The target was a CbrC family protein from Bacillota: MNIEEFKYFSNPIKNAEITDVKCQSCGSNENCLEGEYFDCGDDVVSVCLECLSKGKITVKIPDFIKNRIVNHLKETRYVKNDNQPEERADSLIDELSKNPPVPWIQYNDWPVCCGDFGRYLGEWGKDEIIKQAPDGNGKNYIISILDDFSRSKIDNVDYFWNDIGRNTAVFVFECINCSKYIAICQSY

The starting binder was a 63-residue minibinder: MSEETLKELLEELRERFGLNEDQFERFVNAASELYRFHPGLSYEEYEERFANIARRILKKFGN

Modelled complex:
């Protein structure tokens, strides 16, 4: 089976929300995504990976995410040899809209790093975080890779740690250019 | 929007999605956090985002 590769989303069969509802674009029943924020109205919509990758139906990208990448490009050296940061941001936003939606709880919060959006690796639980920790200290490790906003929300590290996989989800991304991990937490 | 309008929207969505007491408590917590960190959205944007929160709560904490 030929699975589409996505710039900003790793392993969509594992990490995206798969549905039995046929693709609204082509009628396929294979590898269809149920998702929030598809650009097709109020109803829950099913879009297969192939149609999404071709832009037949795209993911809505909120204005504050568009502003985030624009501001990031203006503040970095990645656009000094480009026409305008807005034009480059438009290209990145267009590509992002053709990737599976991350299963965000509250709001879309794609991180930016090194002149681009991060690539989604999945939701990590305690076991995966411990496995990834260089010294096996998962608590310390996850704090070190959280983005600044997520880290600022944590009052008690032990409470946060114990809540991962219960009321708190940890969404992990990889910078496409420098390969560092960036974690974002959202809670119910 | 006003806190009164926010309360009315949260109660409307509770009824629309049939949230039980535990689910509604989770919903109010997540929606309030979203409102706190993104206070400048339109009513329609809040309704859309809050509805998505409710759907995820039903999926994760439903029957």
């Amino acid at each position: 089976m030929n699975i589409e590769e996505f710039k900003y989303f790793s392993n969509p069969i594992k990490n995206a929300e798969i549905t039995d509802v046929k693709c609204q674009s082509c009628g396929s029943n294979e590898n269809c995504l149920e998702g929030e924020y598809f650009d097709c109205g109020d109803d829950v919509v099913s879009v297969c990976l192939e149609c999404l990758s071709k832009g037949k139906i795209t993911v809505k990208i909120p204005d504050f995410i568009k502003n985030r990448i624009v501001n990031h490009l203006k503040e970095t050296r990645y656009v000094k040899n480009d026409n305008q940061p807005e034009e480059r941001a438009d290209s990145l936003i267009d590509e992002l809209s053709k990737n599976p939606p991350v299963p965000w709880i509250q709001y879309n919060d794609w991180p930016v790093c090194c002149g681009d959006f991060g690539r989604y690796l999945g939701e990590w639980g305690k076991d995966e975080i411990i496995k990834q920790a260089p010294d096996g200290n998962g608590k310390n490790y996850i704090i070190s890779i959280l983005d600044d906003f997520s880290r600022s929300k944590i009052d008690n590290v032990d409470y946060f740690w114990n809540d991962i996989g219960r009321n708190t989800a940890v969404f992990v991304f990889e910078c496409i250019n420098c390969s560092k991990y960036i974690a974002i937490c959202q809670s119910y | 929007m006003s806190e009164e309008t926010l309360k009315e929207l949260l109660e409307e969505l509770r009824e629309r999605f049939g949230l039980n007491e535990d689910q509604f408590e989770r919903f109010v917590n997540a929606a309030s956090e979203l409102y706190r960190f993104h206070p400048g959205l339109s009513y329609e944007e809040y309704e859309e985002r809050f509805a998505n929160i409710a759907r995820r709560i039903l999926k994760k904490f439903g029957n």

The site centred on a target loop running from Pro103 to Tyr107. Around it lay the aromatic residues Tyr37, Phe64, Phe149 and Tyr188, and an acidic patch of Glu17, Glu34 and Glu36. The binder met this surface mainly with its second and third helices, with its Arg56 and Lys59 reaching the glutamates. All structures and effects on binding were computed, and none was measured.

## Mutant 1

With serine in place of Ala30, histidine in place of Leu34, tryptophan in place of Ile53 and asparagine in place of Lys59, the binder's predicted affinity fell sharply. The first three original residues had rested against target Gln106, Tyr107 and Tyr188, while Lys59 had paired with target Glu17 and Glu34. No reliable bound arrangement emerged, and no single substitution could be blamed.

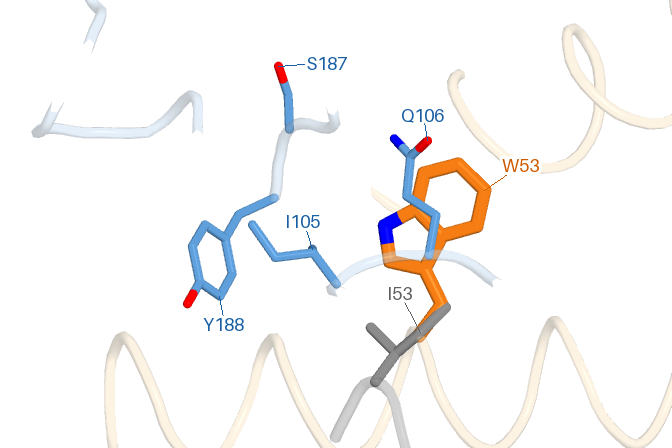
Tryptophan (orange) in place of binder Ile53 (gray), with target Ile105, Gln106 and Tyr188 (blue). Each close-up shows one of several predicted models, with close polar atoms joined by dashes; the text follows the consensus of the predictions, so the two can differ.

## Mutant 2

After serine was put in place of Arg55 in helix 3, the binder was expected to bind more loosely. Neither residue made a lasting target contact, although binder Asn52 lost its packing against target Tyr37. Removing a positive charge near the acidic patch may have contributed.

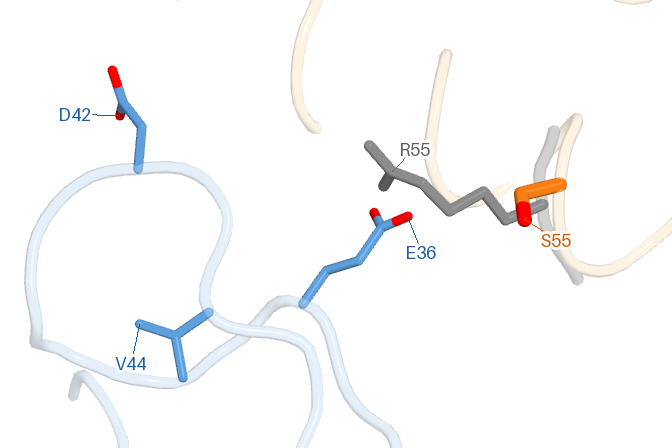
Serine in place of binder Arg55, with target Glu36, Asp42 and Val44.

## Mutant 3

Modeling suggested that, with histidine in place of Phe61, the binder lost affinity. Near the end of helix 3, phenylalanine had lain against target Tyr188, whereas histidine only grazed target Arg166, Asn167 and Tyr188. The smaller, more polar ring probably covered the tyrosine less well.

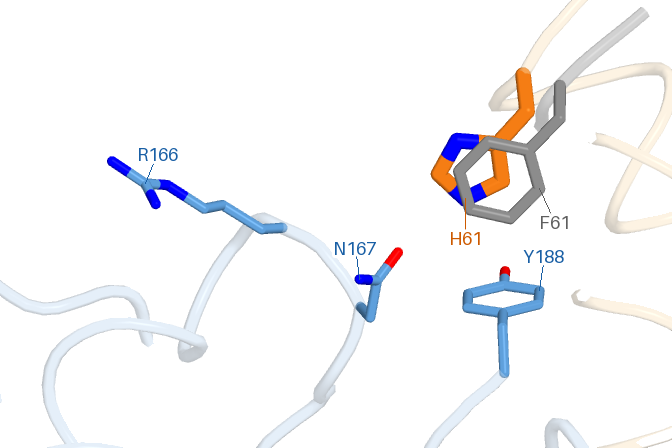
Histidine in place of binder Phe61, with target Arg166, Asn167 and Tyr188.

## Mutant 4

When helix 3 received tyrosine in place of Arg49 and asparagine in place of Ile53, predicted affinity rose. Arg49 had only skimmed the target, but tyrosine settled against target Tyr37, Phe64 and Tyr107, a cluster plausibly suited to another aromatic ring. Position 53 exchanged packing against target Gln106 for a hydrogen bond to the backbone of target Ile105. Their contributions were not separated, and both were carried forward.

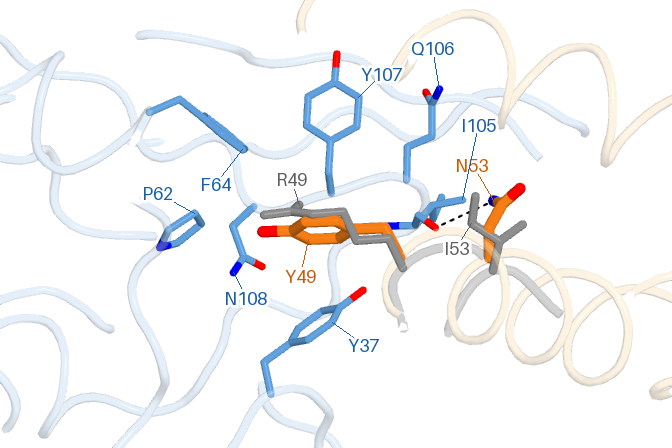
Tyrosine and asparagine in place of binder Arg49 and Ile53, with target Tyr37, Phe64, Ile105, Gln106 and Tyr107.

## Mutant 5

With tyrosine in place of each of Leu34, Leu41 and Glu48, and histidine in place of Arg55, the binder was expected to bind far more loosely than the best design so far. The leucines had contacted target Tyr107 and Phe64, while Glu48 and Arg55 had formed salt bridges with target Lys60 and Glu36, respectively. The mutant could not be placed reliably on the target, leaving the cause unresolved.

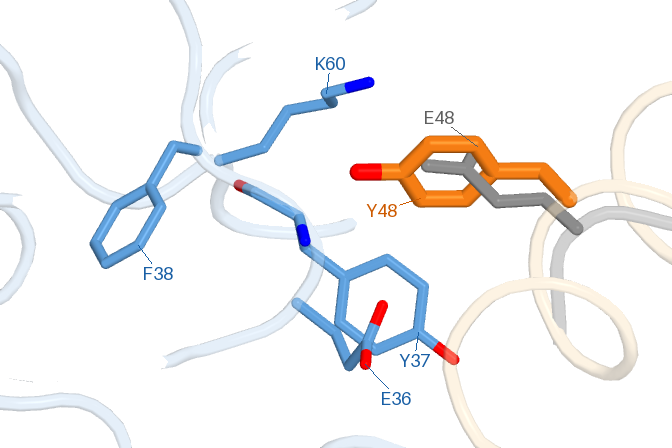
Tyrosine in place of binder Glu48, overlaid on the earlier design's pose, with target Glu36, Tyr37, Phe38 and Lys60.

## Mutant 6

The binder received lysine in place of both Arg26 and Arg56, threonine in place of Ser32 and arginine in place of Tyr49, and modeling suggested a large loss of affinity. Position 26 kept its contacts, and position 32 still had no stable ones. Arg49 retained target Tyr107 but lost Tyr37 and Phe64. Lys56 preserved the bonds to target Glu17 and the Trp104 backbone but lost packing against Pro103 and Ile105. Thinner packing at these two positions was a plausible cause.

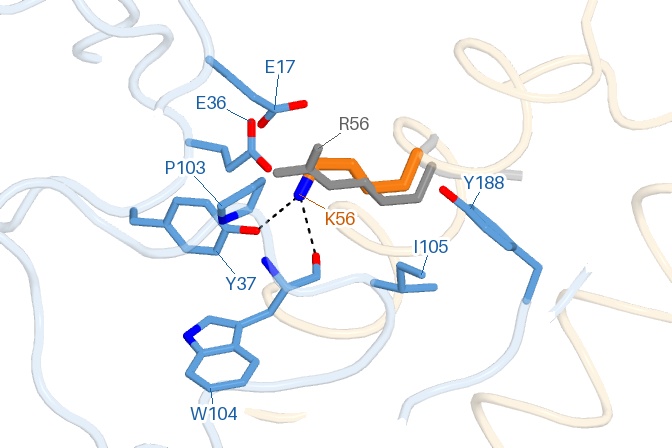
Lysine in place of binder Arg56, with target Glu17, Pro103, Trp104 and Ile105.

## Mutant 7

When serine was put in place of Asn52 in helix 3, predicted affinity held. Serine reproduced the packing against target Glu36 and Tyr37 and the hydrogen bond to Tyr37, suggesting that a small polar side chain sufficed. The best design so far kept asparagine.

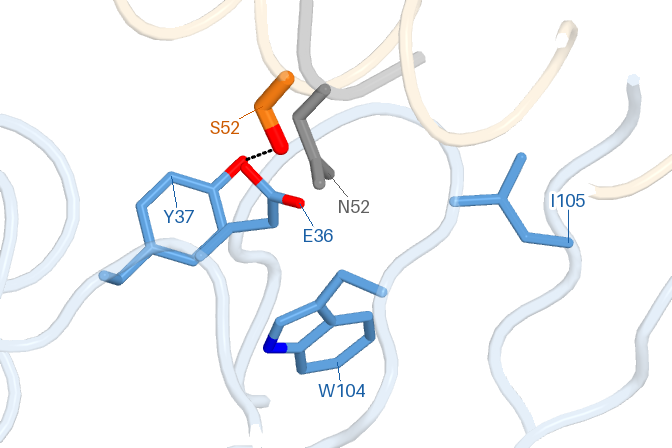
Serine in place of binder Asn52, with target Glu36, Tyr37, Trp104 and Ile105.

## Mutant 8

After aspartate was put in place of Phe37 in helix 2, the binder was expected to bind much more loosely. Aspartate kept the contact with target Phe149 and bonded to target Arg68 and Tyr107, but sat near the like charge of target Asp109. The binder shifted, losing interactions that included the salt bridge from its Lys59 to target Glu17. In this design, those costs apparently outweighed the new bonds.

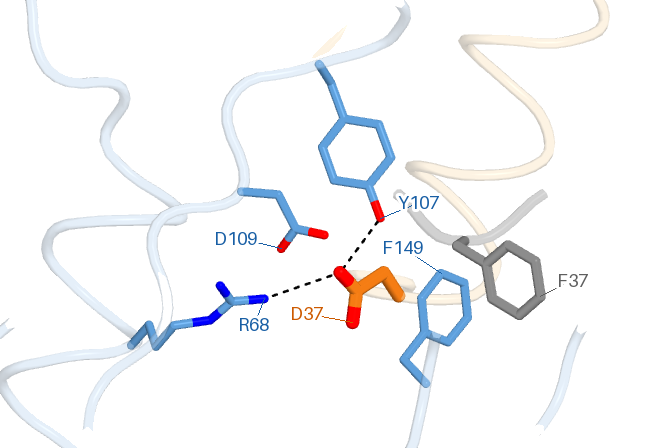
Aspartate in place of binder Phe37, with target Arg68, Tyr107, Asp109 and Phe149.

## Mutant 9

Modeling suggested that, with tyrosine in place of Arg55, the binder lost much of its affinity. Arginine had paired with target Glu36, a salt bridge that a neutral ring cannot supply. That loss may have mattered, but no dependable complex was obtained to confirm it.

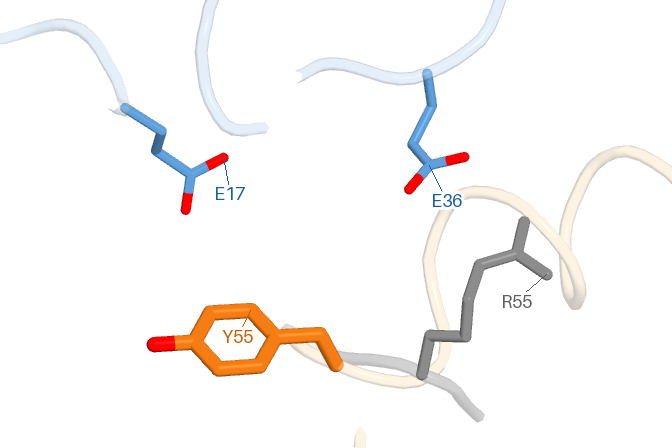
Tyrosine in place of binder Arg55, overlaid on the earlier design's pose, with target Glu17 and Glu36.

## Mutant 10

When the binder carried phenylalanine in place of Glu33, valine in place of Phe37 and leucine in place of both Tyr49 and Asn53, predicted affinity fell steeply. Glu33 had bonded to target Tyr107 and Lys153, Asn53 to the target backbone, and the two rings had met target aromatics. The new side chains could form no hydrogen bonds, but the binding mode was too uncertain to locate the damage.

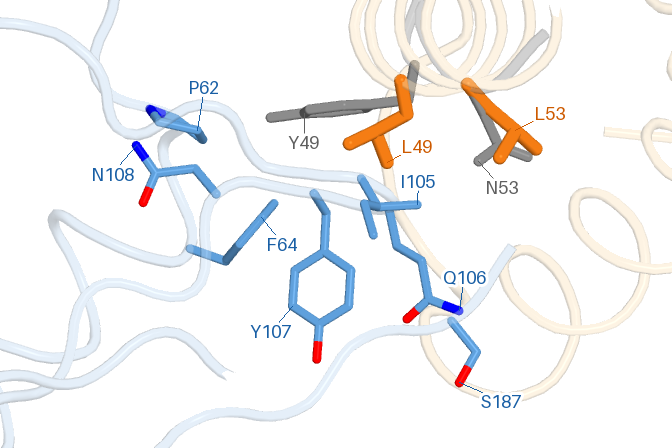
Leucines in place of binder Tyr49 and Asn53, with target Phe64, Ile105, Gln106 and Tyr107.

## Mutant 11

After lysine was put in place of Glu48 in helix 3, the binder was expected to bind more tightly. Glutamate had touched target Tyr37 and paired with target Lys60, whereas lysine merely brushed target Glu36 and Phe38. The contacts therefore did not explain the gain, although a positive charge may have suited the nearby acidic patch. Lys48 was carried forward.

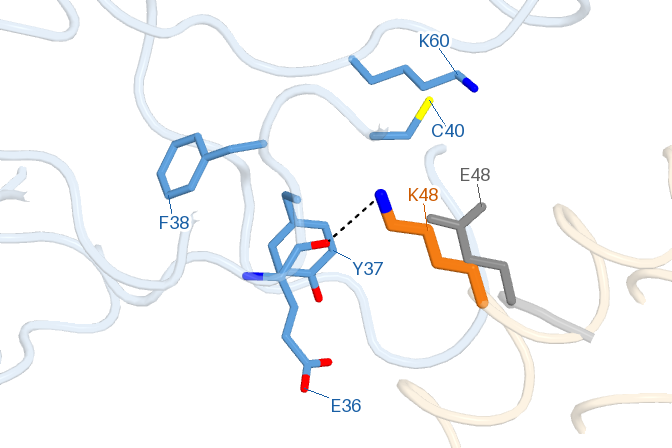
Lysine in place of binder Glu48, with target Glu36, Tyr37, Phe38 and Lys60.

## Mutant 12

With alanine in place of Glu25, serine in place of Asn52, isoleucine in place of Asn53 and valine in place of Ile57, modeling suggested that the binder gained affinity. Position 25 remained without lasting contacts, and position 57 stayed against target Tyr188. Ser52 kept the hydrogen bond to target Tyr37 and traded one to the Trp104 backbone for one to Glu36. Restoring Ile53 replaced the bond to the target Ile105 backbone with packing against Gln106. All four were carried forward, with no way to credit any one.

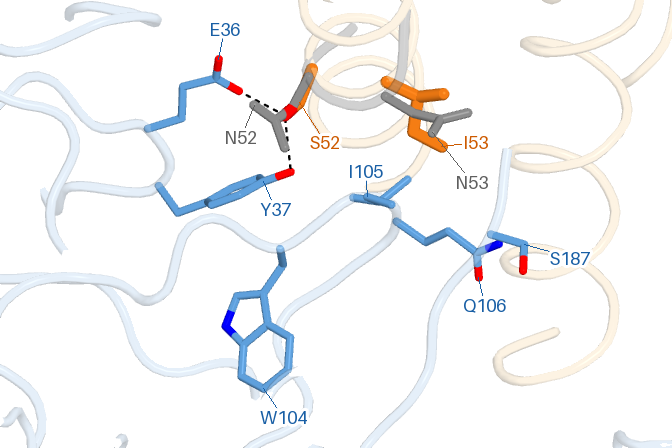
Serine and isoleucine in place of binder Asn52 and Asn53, with target Glu36, Tyr37, Trp104, Ile105 and Gln106.

## Mutant 13

When the binder received aspartate in place of Phe37 and lysine in place of Arg56, predicted affinity was about unchanged. Asp37 still lay against target Tyr107 and Phe149, and hydrogen-bonded to the former. Lys56 lost the salt bridge to target Glu17, but kept the bond to the Trp104 backbone and added one to target Tyr37. Both substitutions had appeared in much poorer mutants, so their effects seemed to depend on the surrounding sequence. Neither was retained.

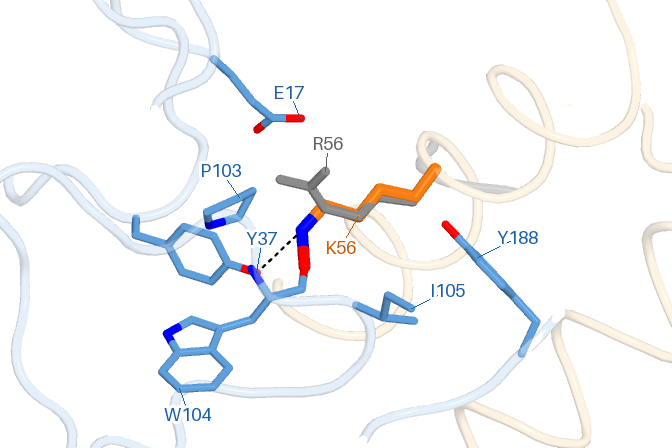
Lysine in place of binder Arg56, with target Glu17, Tyr37, Trp104 and Ile105.

## Mutant 14

After isoleucine was put in place of Glu33 and lysine in place of Arg55, the binder was expected to bind more loosely. Ile33 touched target Gln106 without glutamate's hydrogen bond. Arg55 had paired with target Glu36 and rested on Val44, whereas lysine scarcely reached Glu36. Charge alone may have been insufficient there, although either substitution could have been responsible.

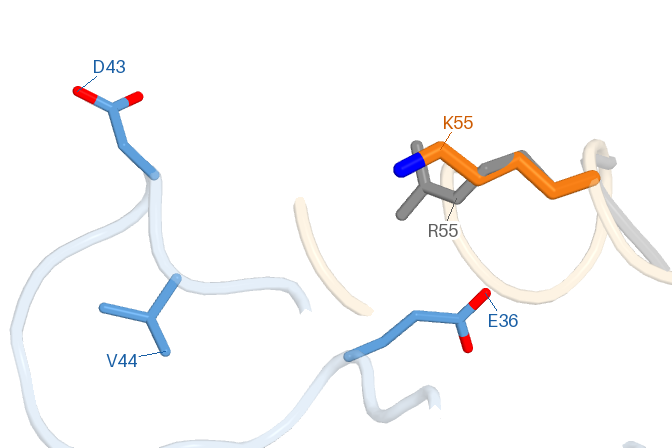
Lysine in place of binder Arg55, with target Glu36, Asp43 and Val44.

## Mutant 15

Modeling suggested that, with glutamine in place of Ala51 in helix 3, the binder roughly retained its affinity. Alanine had made no stable contact, and glutamine only grazed target Asp43, consistent with a peripheral position. The substitution was not kept.

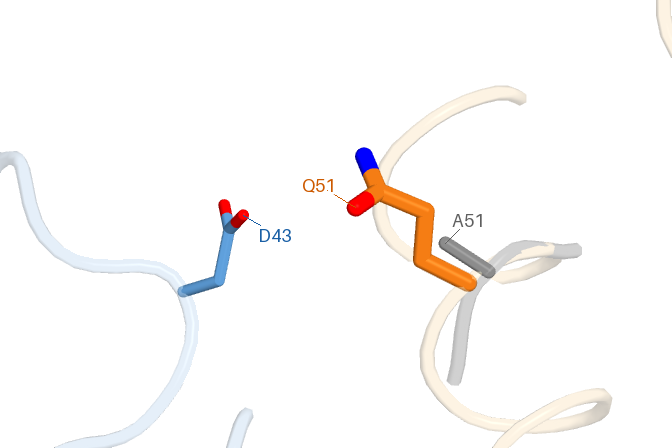
Glutamine in place of binder Ala51, with target Asp43.

## The resulting design

Mutant 12 was the best design overall: MSEETLKELLEELRERFGLNEDQFARFVNAASELYRFHPGLSYEEYEKYFASIARRVLKKFGN

It differed from the start by Ala25, Lys48, Tyr49, Ser52 and Val57, and was predicted to bind far better, with a confidently modeled interface.

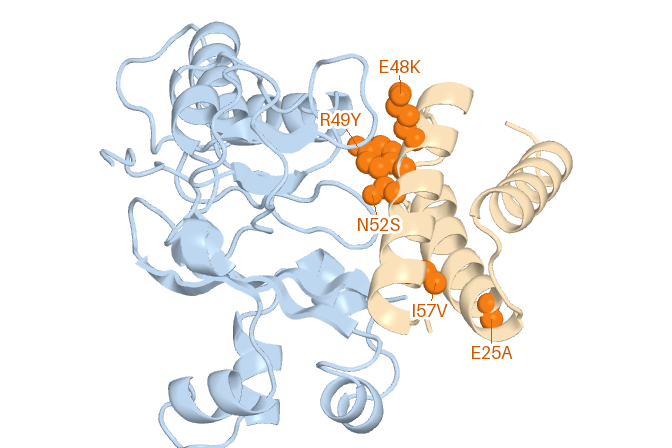
The final complex, with the target pale blue, the binder pale orange and side chains that differ from the start as orange spheres.

The predictions favored a third helix that presented positive charge to the target's acidic patch, with binder Arg55, Arg56 and Lys59 forming salt bridges and lysine preferred to glutamate at position 48. On the same helix, they favored tyrosine at 49 among the target's aromatic rings, a small hydrogen-bonding residue at 52 and phenylalanine at 61 against target Tyr188. Isoleucine and asparagine at 53 each appeared in improved designs. In and just after helix 2, binder Ala30, Leu34, Phe37, His38 and Leu41 covered target aromatics, while Arg26, Asn29 and Glu33 supplied hydrogen bonds, though most were never varied alone.

The predictions disfavored replacing binder Arg55, putting histidine at 61 and introducing bulky or hydrophobic residues at several interface positions together. Aspartate at binder position 37 was a risk, costly in one setting and tolerated in another.